Scientist: The target is a DUF7683 domain-containing protein from Pseudomonas.

Target sequence: MNHIIFAFDKETEALGFEVHIPAMKIEELRIIMGWKDPEDEIYGYDLDAFQIEKLQLMLKNDFYDPQYLFQVVGHSD

Starting binder: MRYRAVVELKKPVESPFVAEATDVDGAKDVKLVAVGKHVVISAEYTGDPDEIRDVVLRILRRNGIDPDDVESIIIFERRDPQ

A model of the two together, with the target as the first chain:
Amino acid sequence: MNHIIFAFDKETEALGFEVHIPAMKIEELRIIMGWKDPEDEIYGYDLDAFQIEKLQLMLKNDFYDPQYLFQVVGHSD
Amino acid sequence: MRYRAVVELKKPVESPFVAEATDVDGAKDVKLVAVGKHVVISAEYTGDPDEIRDVVLRILRRNGIDPDDVESIIIFERRDPQ
């Protein structure tokens, strides 16, 4: 299971950019998202400000831009 | 159920465009946005979950995007964390 953060433009809903989550970070990602079961990880979730702050720290990447809505998405290889 | 598809194309579209399609096989409130190599489709979908990928391809074709030009499709149901 791989995860990616999609940034969608708030006005147009176009994809603005992607932030890839390294597979080695999965345990920390689970904690940030509050996932308790493997089936929680297969959906797309809107990220709130707290989750974004934690993800930026985890990834050492200040990707937040108020122009975008962010979703984390799980996908299979 | 709210679905979104992020489609990557082999080549960028010639010009960015937006389309709002009528109902297609259980998909309602369909919005398609094509910019560069990516197409984002958002919809309410009530049809068979096993058919949603074929529905996405049909929406693309109706909007002038040949399925042969698709590199990848990521489809997900939006859900709040628990």

Every structure and outcome here is a computed prediction, with no assay behind it.

What does Val33→Gly + Asp80→Val do to the binder?

Colleague: It is predicted to be very harmful, and no reliable bound arrangement emerges. The binder's Val33, on its third strand, rests against target Glu13 and Ala14, while its loop residue Asp80 only grazes target Tyr45. Glycine removes a side chain and tends to destabilize strands, which makes it the likelier cause, but the edits aren't separated.

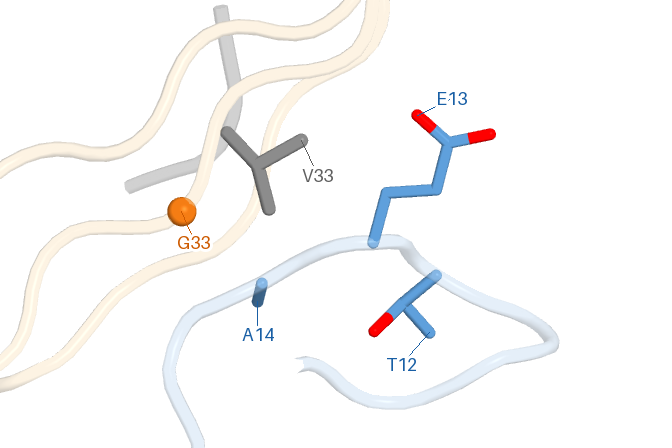
Val33→Gly beside target Thr12, Glu13 and Ala14, with the old side chain gray, the new one orange and target residues blue. Here and below, any dashes link polar atoms that lie close in one sampled model; the text counts only contacts that most of the models share.

Scientist: What about Glu8→Arg?

Colleague: Predicted binding is about the same. Neither residue at this first-strand position keeps a contact with the target, which probably explains why reversing the charge matters little. Binder Phe76 loses touch with target Phe8, at no apparent cost.

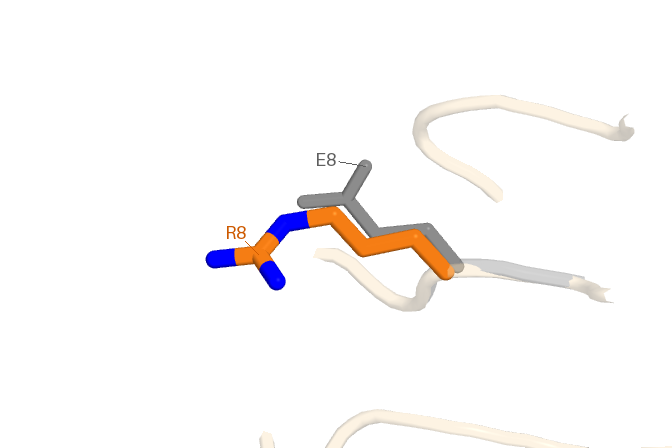
Glu8→Arg, with no target residue near enough to draw.

Scientist: And Val40→Ala?

Colleague: That comes out behind in the prediction. From the binder's fourth strand, valine lies against target Phe8 and Leu15, whereas alanine reaches only Phe8. Binder Arg4 also loses its salt bridge to target Glu13 and its hydrogen bond to Gln71, and binder Val35 leaves target Ala14. The smaller side chain seems to underfill a hydrophobic patch.

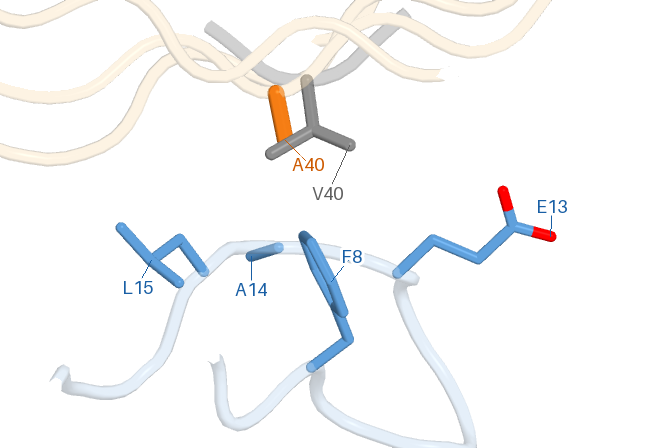
Val40→Ala with target Phe8, Glu13, Ala14 and Leu15.

Scientist: How does Val40→Thr compare?

Colleague: It too is expected to reduce affinity. Threonine keeps target Phe8 but misses Leu15, and binder Phe76 parts from target Phe8. Threonine has roughly valine's shape, with a hydroxyl replacing a methyl, so the position appears to need nonpolar character as well as size.

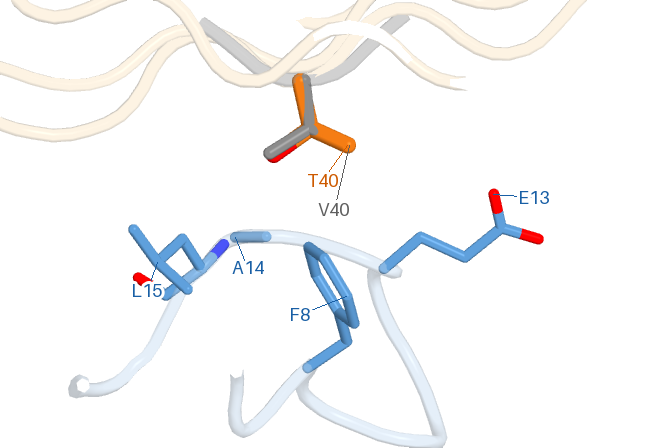
Val40→Thr with target Phe8, Glu13, Ala14 and Leu15.

Scientist: What happens with Glu77→Pro + Arg79→Gln?

Colleague: The design is predicted to bind more weakly. Binder position 77, on the fifth strand, and 79, in the following loop, both keep their backbone hydrogen bonds to target Gly44. Proline retains target Tyr43 and adds Ile42, while glutamine retains Tyr45 but loses Tyr43. Binder Met1 now meets that tyrosine, but binder Arg4 and Lys31 lose their salt bridges to target Glu13, and binder Phe76 leaves target Phe8. This pair alone can't show which edit is responsible.

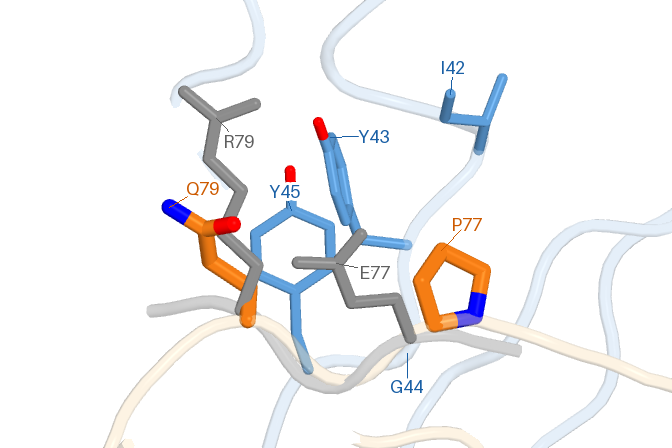
Glu77→Pro + Arg79→Gln with target Ile42, Tyr43, Gly44 and Tyr45.

Scientist: And Glu77→Ser?

Colleague: Predicted binding is weaker. Serine preserves the backbone bond to target Gly44 but gives up glutamate's contact with Tyr43, and both salt bridges to target Glu13 disappear. A short polar side chain may be a poor partner for that aromatic ring.

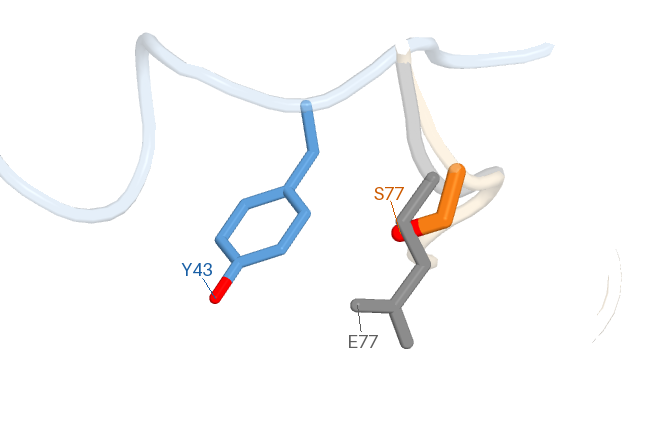
Glu77→Ser beside target Tyr43.

Scientist: What comes of Val6→Phe + Ile74→Met?

Colleague: It falls far behind in the prediction, with no dependable placement on the target. In the parent sequence, first-strand Val6 touches target Phe6 and Phe8, and fifth-strand Ile74 touches target Phe6 and His75. A bulky ring could crowd this patch, and methionine lacks isoleucine's strand-favoring branched shape. Either or both might matter.

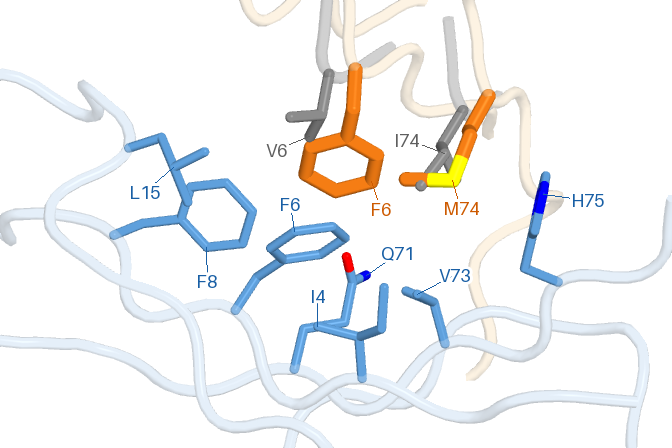
Val6→Phe + Ile74→Met with target residues including Phe6, Phe8 and His75.

Scientist: How about Arg79→Met + Pro81→Asp?

Colleague: These loop edits are expected to reduce affinity sharply. Methionine keeps arginine's contacts with target Tyr43, Gly44 and Tyr45. Aspartate loses proline's faint touch on target Gln51, and binder Arg4 loses its bridge to target Glu13. Such modest changes don't explain the size of the drop.

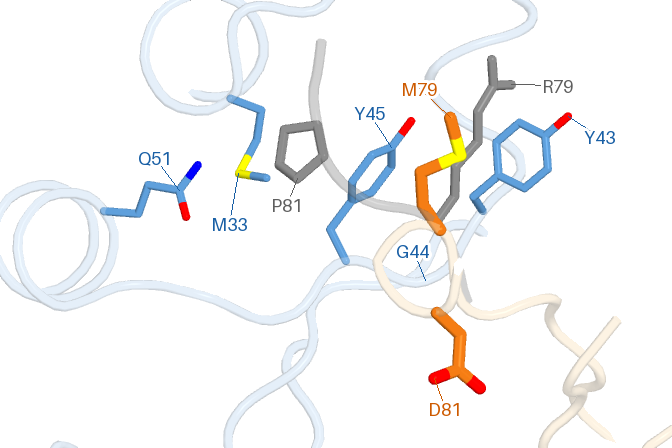
Arg79→Met + Pro81→Asp with target Met33, Tyr43, Gly44, Tyr45 and Gln51.

Scientist: What does Glu77→Ala do?

Colleague: It is predicted to be harmless. Alanine maintains both the Tyr43 contact and the Gly44 backbone bond on the target, and binder Arg79 gains a salt bridge to target Asp40. Set beside serine, this suggests that touching the ring matters more here than carrying a charge. With no gain, the parent sequence stays.

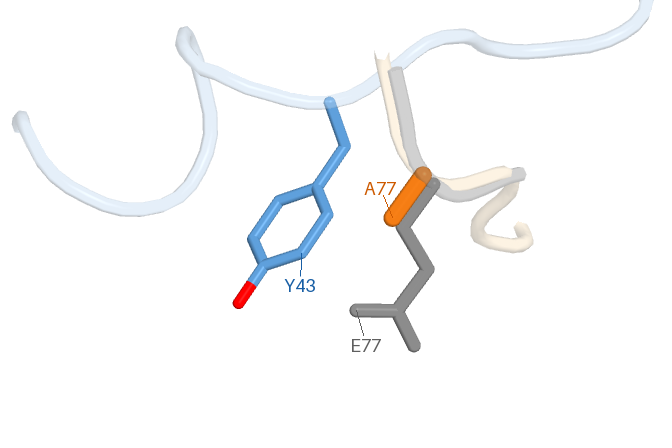
Glu77→Ala beside target Tyr43.

Scientist: And Asp80→Phe?

Colleague: The prediction hardly moves. Aspartate skims target Tyr45, and phenylalanine only skims Tyr45 and Asp46. This loop position seems too peripheral to make use of a large hydrophobic group.

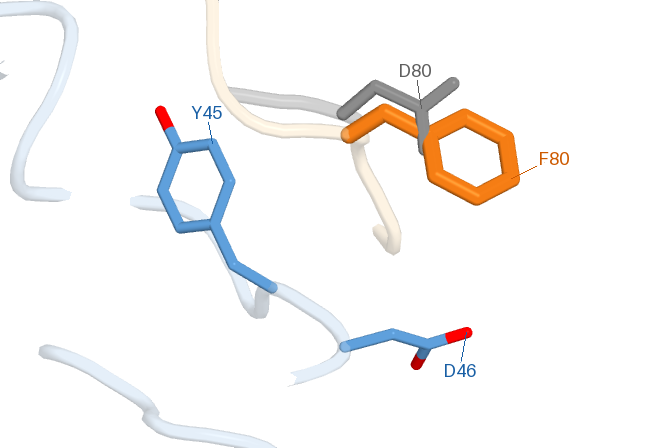
Asp80→Phe near target Tyr45 and Asp46.

Scientist: What about Lys31→Gly + Arg78→His?

Colleague: Predicted binding is much weaker. The binder's third-strand Lys31 loses its salt bridge to target Glu13, and its loop Arg78 loses one to target Asp46, leaving histidine just brushing Gly44 and Gln71. The binder's Arg4 bridge to target Glu13 and Phe76 contact with target Phe8 go too. Lost charge pairing and a more flexible strand could both contribute.

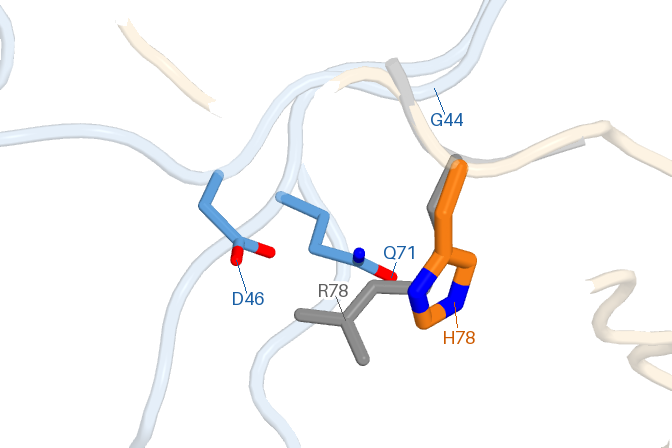
Arg78→His with target Gly44, Asp46 and Gln71.

Scientist: How does Arg4→Glu + His38→Gln fare?

Colleague: It is predicted to be severely harmful, leaving no trustworthy model of the complex. On the binder's first strand, Arg4 lies against target Phe8, pairs with Glu13 and hydrogen-bonds to Gln71. Its fourth-strand His38 touches target Leu15. Glutamate would put a negative charge near target Glu13, so repulsion is plausible, though the other edit may share the blame.

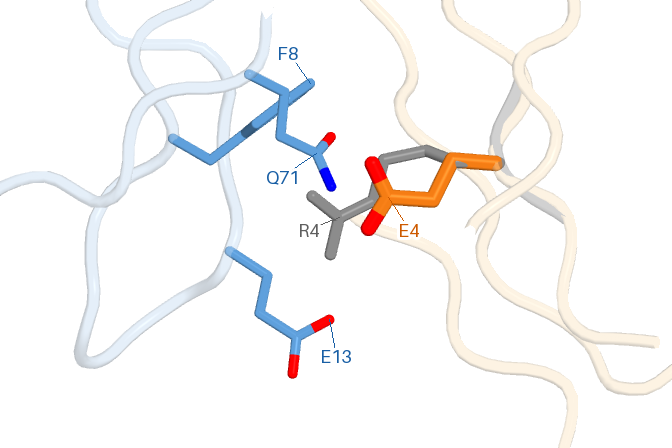
Arg4→Glu, with the variant laid onto the earlier design's pose, beside target Phe8, Glu13 and Gln71.

Scientist: And Lys31→Pro?

Colleague: The design is predicted to bind more weakly. Proline makes no steady target contact where lysine paired with target Glu13, and binder Phe76 slips off target Phe8. Proline also lacks a backbone NH, so it may disturb the strand as well as removing the charge.

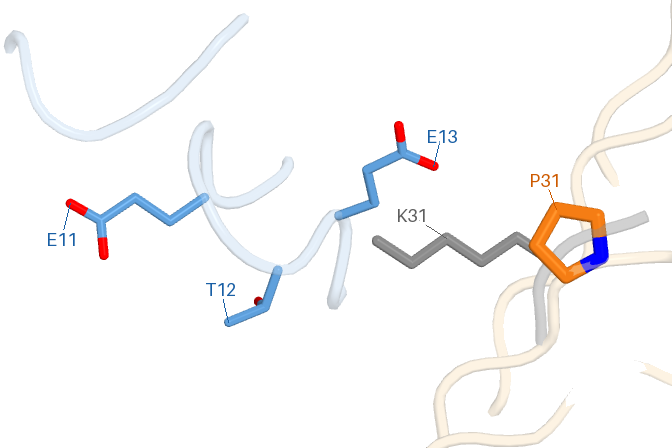
Lys31→Pro near target Glu11, Thr12 and Glu13.

Scientist: What of Lys31→Arg?

Colleague: Expected affinity is essentially unchanged. Arginine keeps the salt bridge to target Glu13, although binder Phe76 again leaves target Phe8. Either long, positive side chain seems to suit this acidic loop.

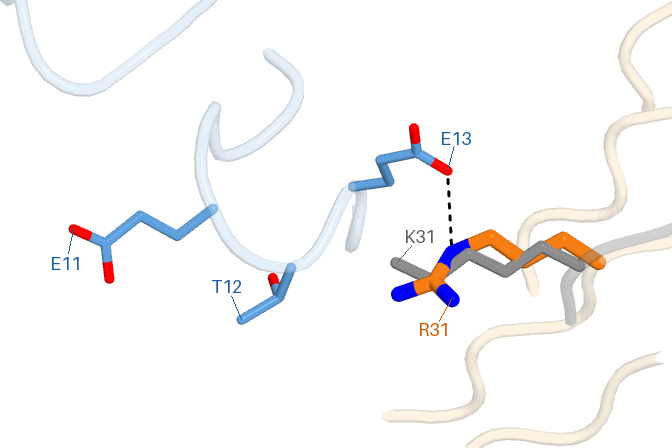
Lys31→Arg near target Glu11, Thr12 and Glu13.

Scientist: What does Arg79→Gln do by itself?

Colleague: It comes out behind in the prediction. Glutamine still touches target Tyr43 and Tyr45 and keeps the backbone bond to Gly44, so the contacts offer no explanation. Arginine's flat, positive tip may simply suit tyrosine rings better. This edit could account for the earlier loss alongside Glu77→Pro.

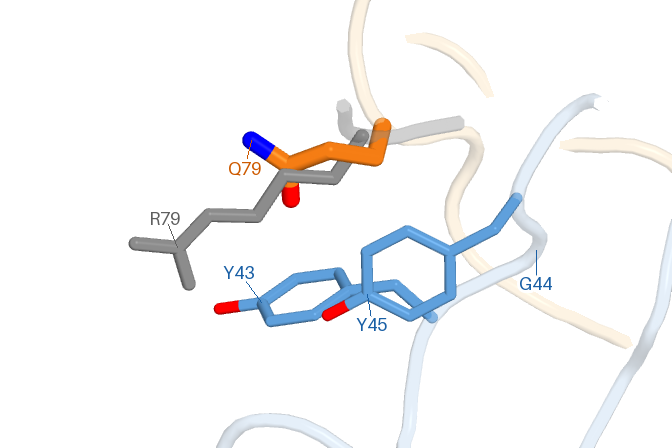
Arg79→Gln with target Tyr43, Gly44 and Tyr45.

Scientist: And Pro81→Ile?

Colleague: That is predicted to be harmless. Near the binder's end, proline's light touch on target Gln51 gives way to isoleucine resting on Tyr45, while binder Lys31 loses its bridge to target Glu13. The changes may offset each other, and the edit isn't kept.

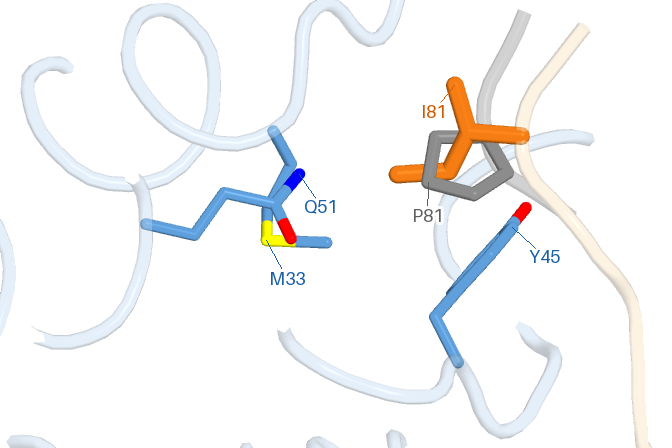
Pro81→Ile with target Met33, Tyr45 and Gln51.

Scientist: What happens with Ser72→Arg?

Colleague: It is expected to enhance affinity. Serine, on the binder's fifth strand, has no steady target contact, but arginine reaches target Glu18 and forms a salt bridge. That new charge pair probably explains the gain, despite binder Phe76 losing target Phe8. This design becomes the parent sequence.

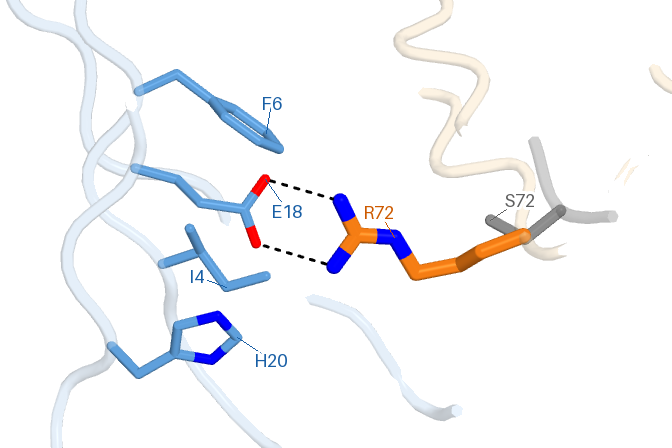
Ser72→Arg with target Ile4, Phe6, Glu18 and His20.

Scientist: From there, how about Arg72→His + Glu77→Gln?

Colleague: Predicted binding is weaker than for the new parent sequence. Histidine, shorter and mostly uncharged, loses the bridge to target Glu18. Glutamine keeps glutamate's contacts with target Tyr43 and Gly44, and binder Arg78 regains a bridge to target Asp46 that had lapsed in the parent sequence. The contacts point toward position 72, without isolating it, and Arg72 stays.

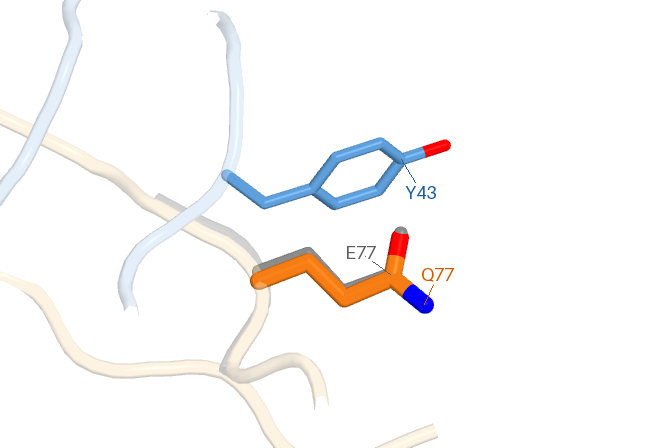
Glu77→Gln beside target Tyr43.

Scientist: And Phe76→Tyr + Arg78→Asp?

Colleague: The pair comes out ahead in the prediction, and both edits are kept. On the fifth strand, tyrosine retains phenylalanine's contacts with target Phe6, Gly44 and Val73 and adds a hydrogen bond to Gln71. Aspartate also hydrogen-bonds to target Gln71, which arginine only brushes in the parent sequence. Binder Lys31 settles against target Glu13, while binder Arg4 loses its bridge there. The new bonds may outweigh the cost of placing aspartate near the like-charged target Asp46, but neither edit can be credited alone.

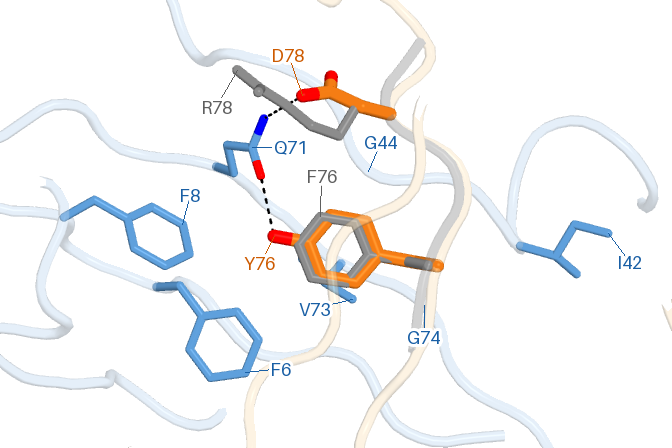
Phe76→Tyr + Arg78→Asp with target residues including Phe6, Gly44, Gln71 and Val73.

Scientist: Which design is best overall?

Colleague: The one carrying Ser72→Arg + Phe76→Tyr + Arg78→Asp. It is predicted to bind far more tightly than the starting binder, and its interface is modelled with confidence.

Final sequence: MRYRAVVELKKPVESPFVAEATDVDGAKDVKLVAVGKHVVISAEYTGDPDEIRDVVLRILRRNGIDPDDVERIIIYEDRDPQ

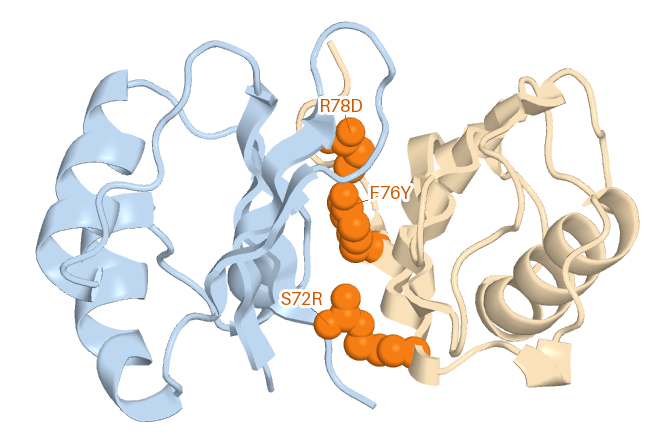
The whole final complex, with the target pale blue, the binder pale orange and side chains that differ from the start as orange spheres.

Scientist: So what does this target want from a binder?

Colleague: The predictions favor nonpolar side chains over the target's Phe6, Phe8, Ala14 and Leu15, supplied by binder Val6, Val33, Val35, Val40 and Ile74, with the clearest evidence for Val40. They favor long, positive residues facing target glutamates: lysine or arginine at binder position 31 for Glu13, and arginine at 72 for Glu18. Target Gln71 takes hydrogen bonds from binder Arg4, Tyr76 and Asp78, the last two supported only as a pair.

Binder positions 77 and 79 hold target Gly44 through the backbone. Glutamate or alanine suits 77, against target Tyr43, and arginine suits 79, against Tyr43 and Tyr45. Binder positions 8, 80 and 81 tolerate the single edits tried.

The predictions argue against a smaller or polar residue at binder position 40, proline at 31, serine at 77 and glutamine at 79. Glycine in the third strand, a bulky ring at 6 and a negative charge at 4 also look risky, though each appears only alongside another edit.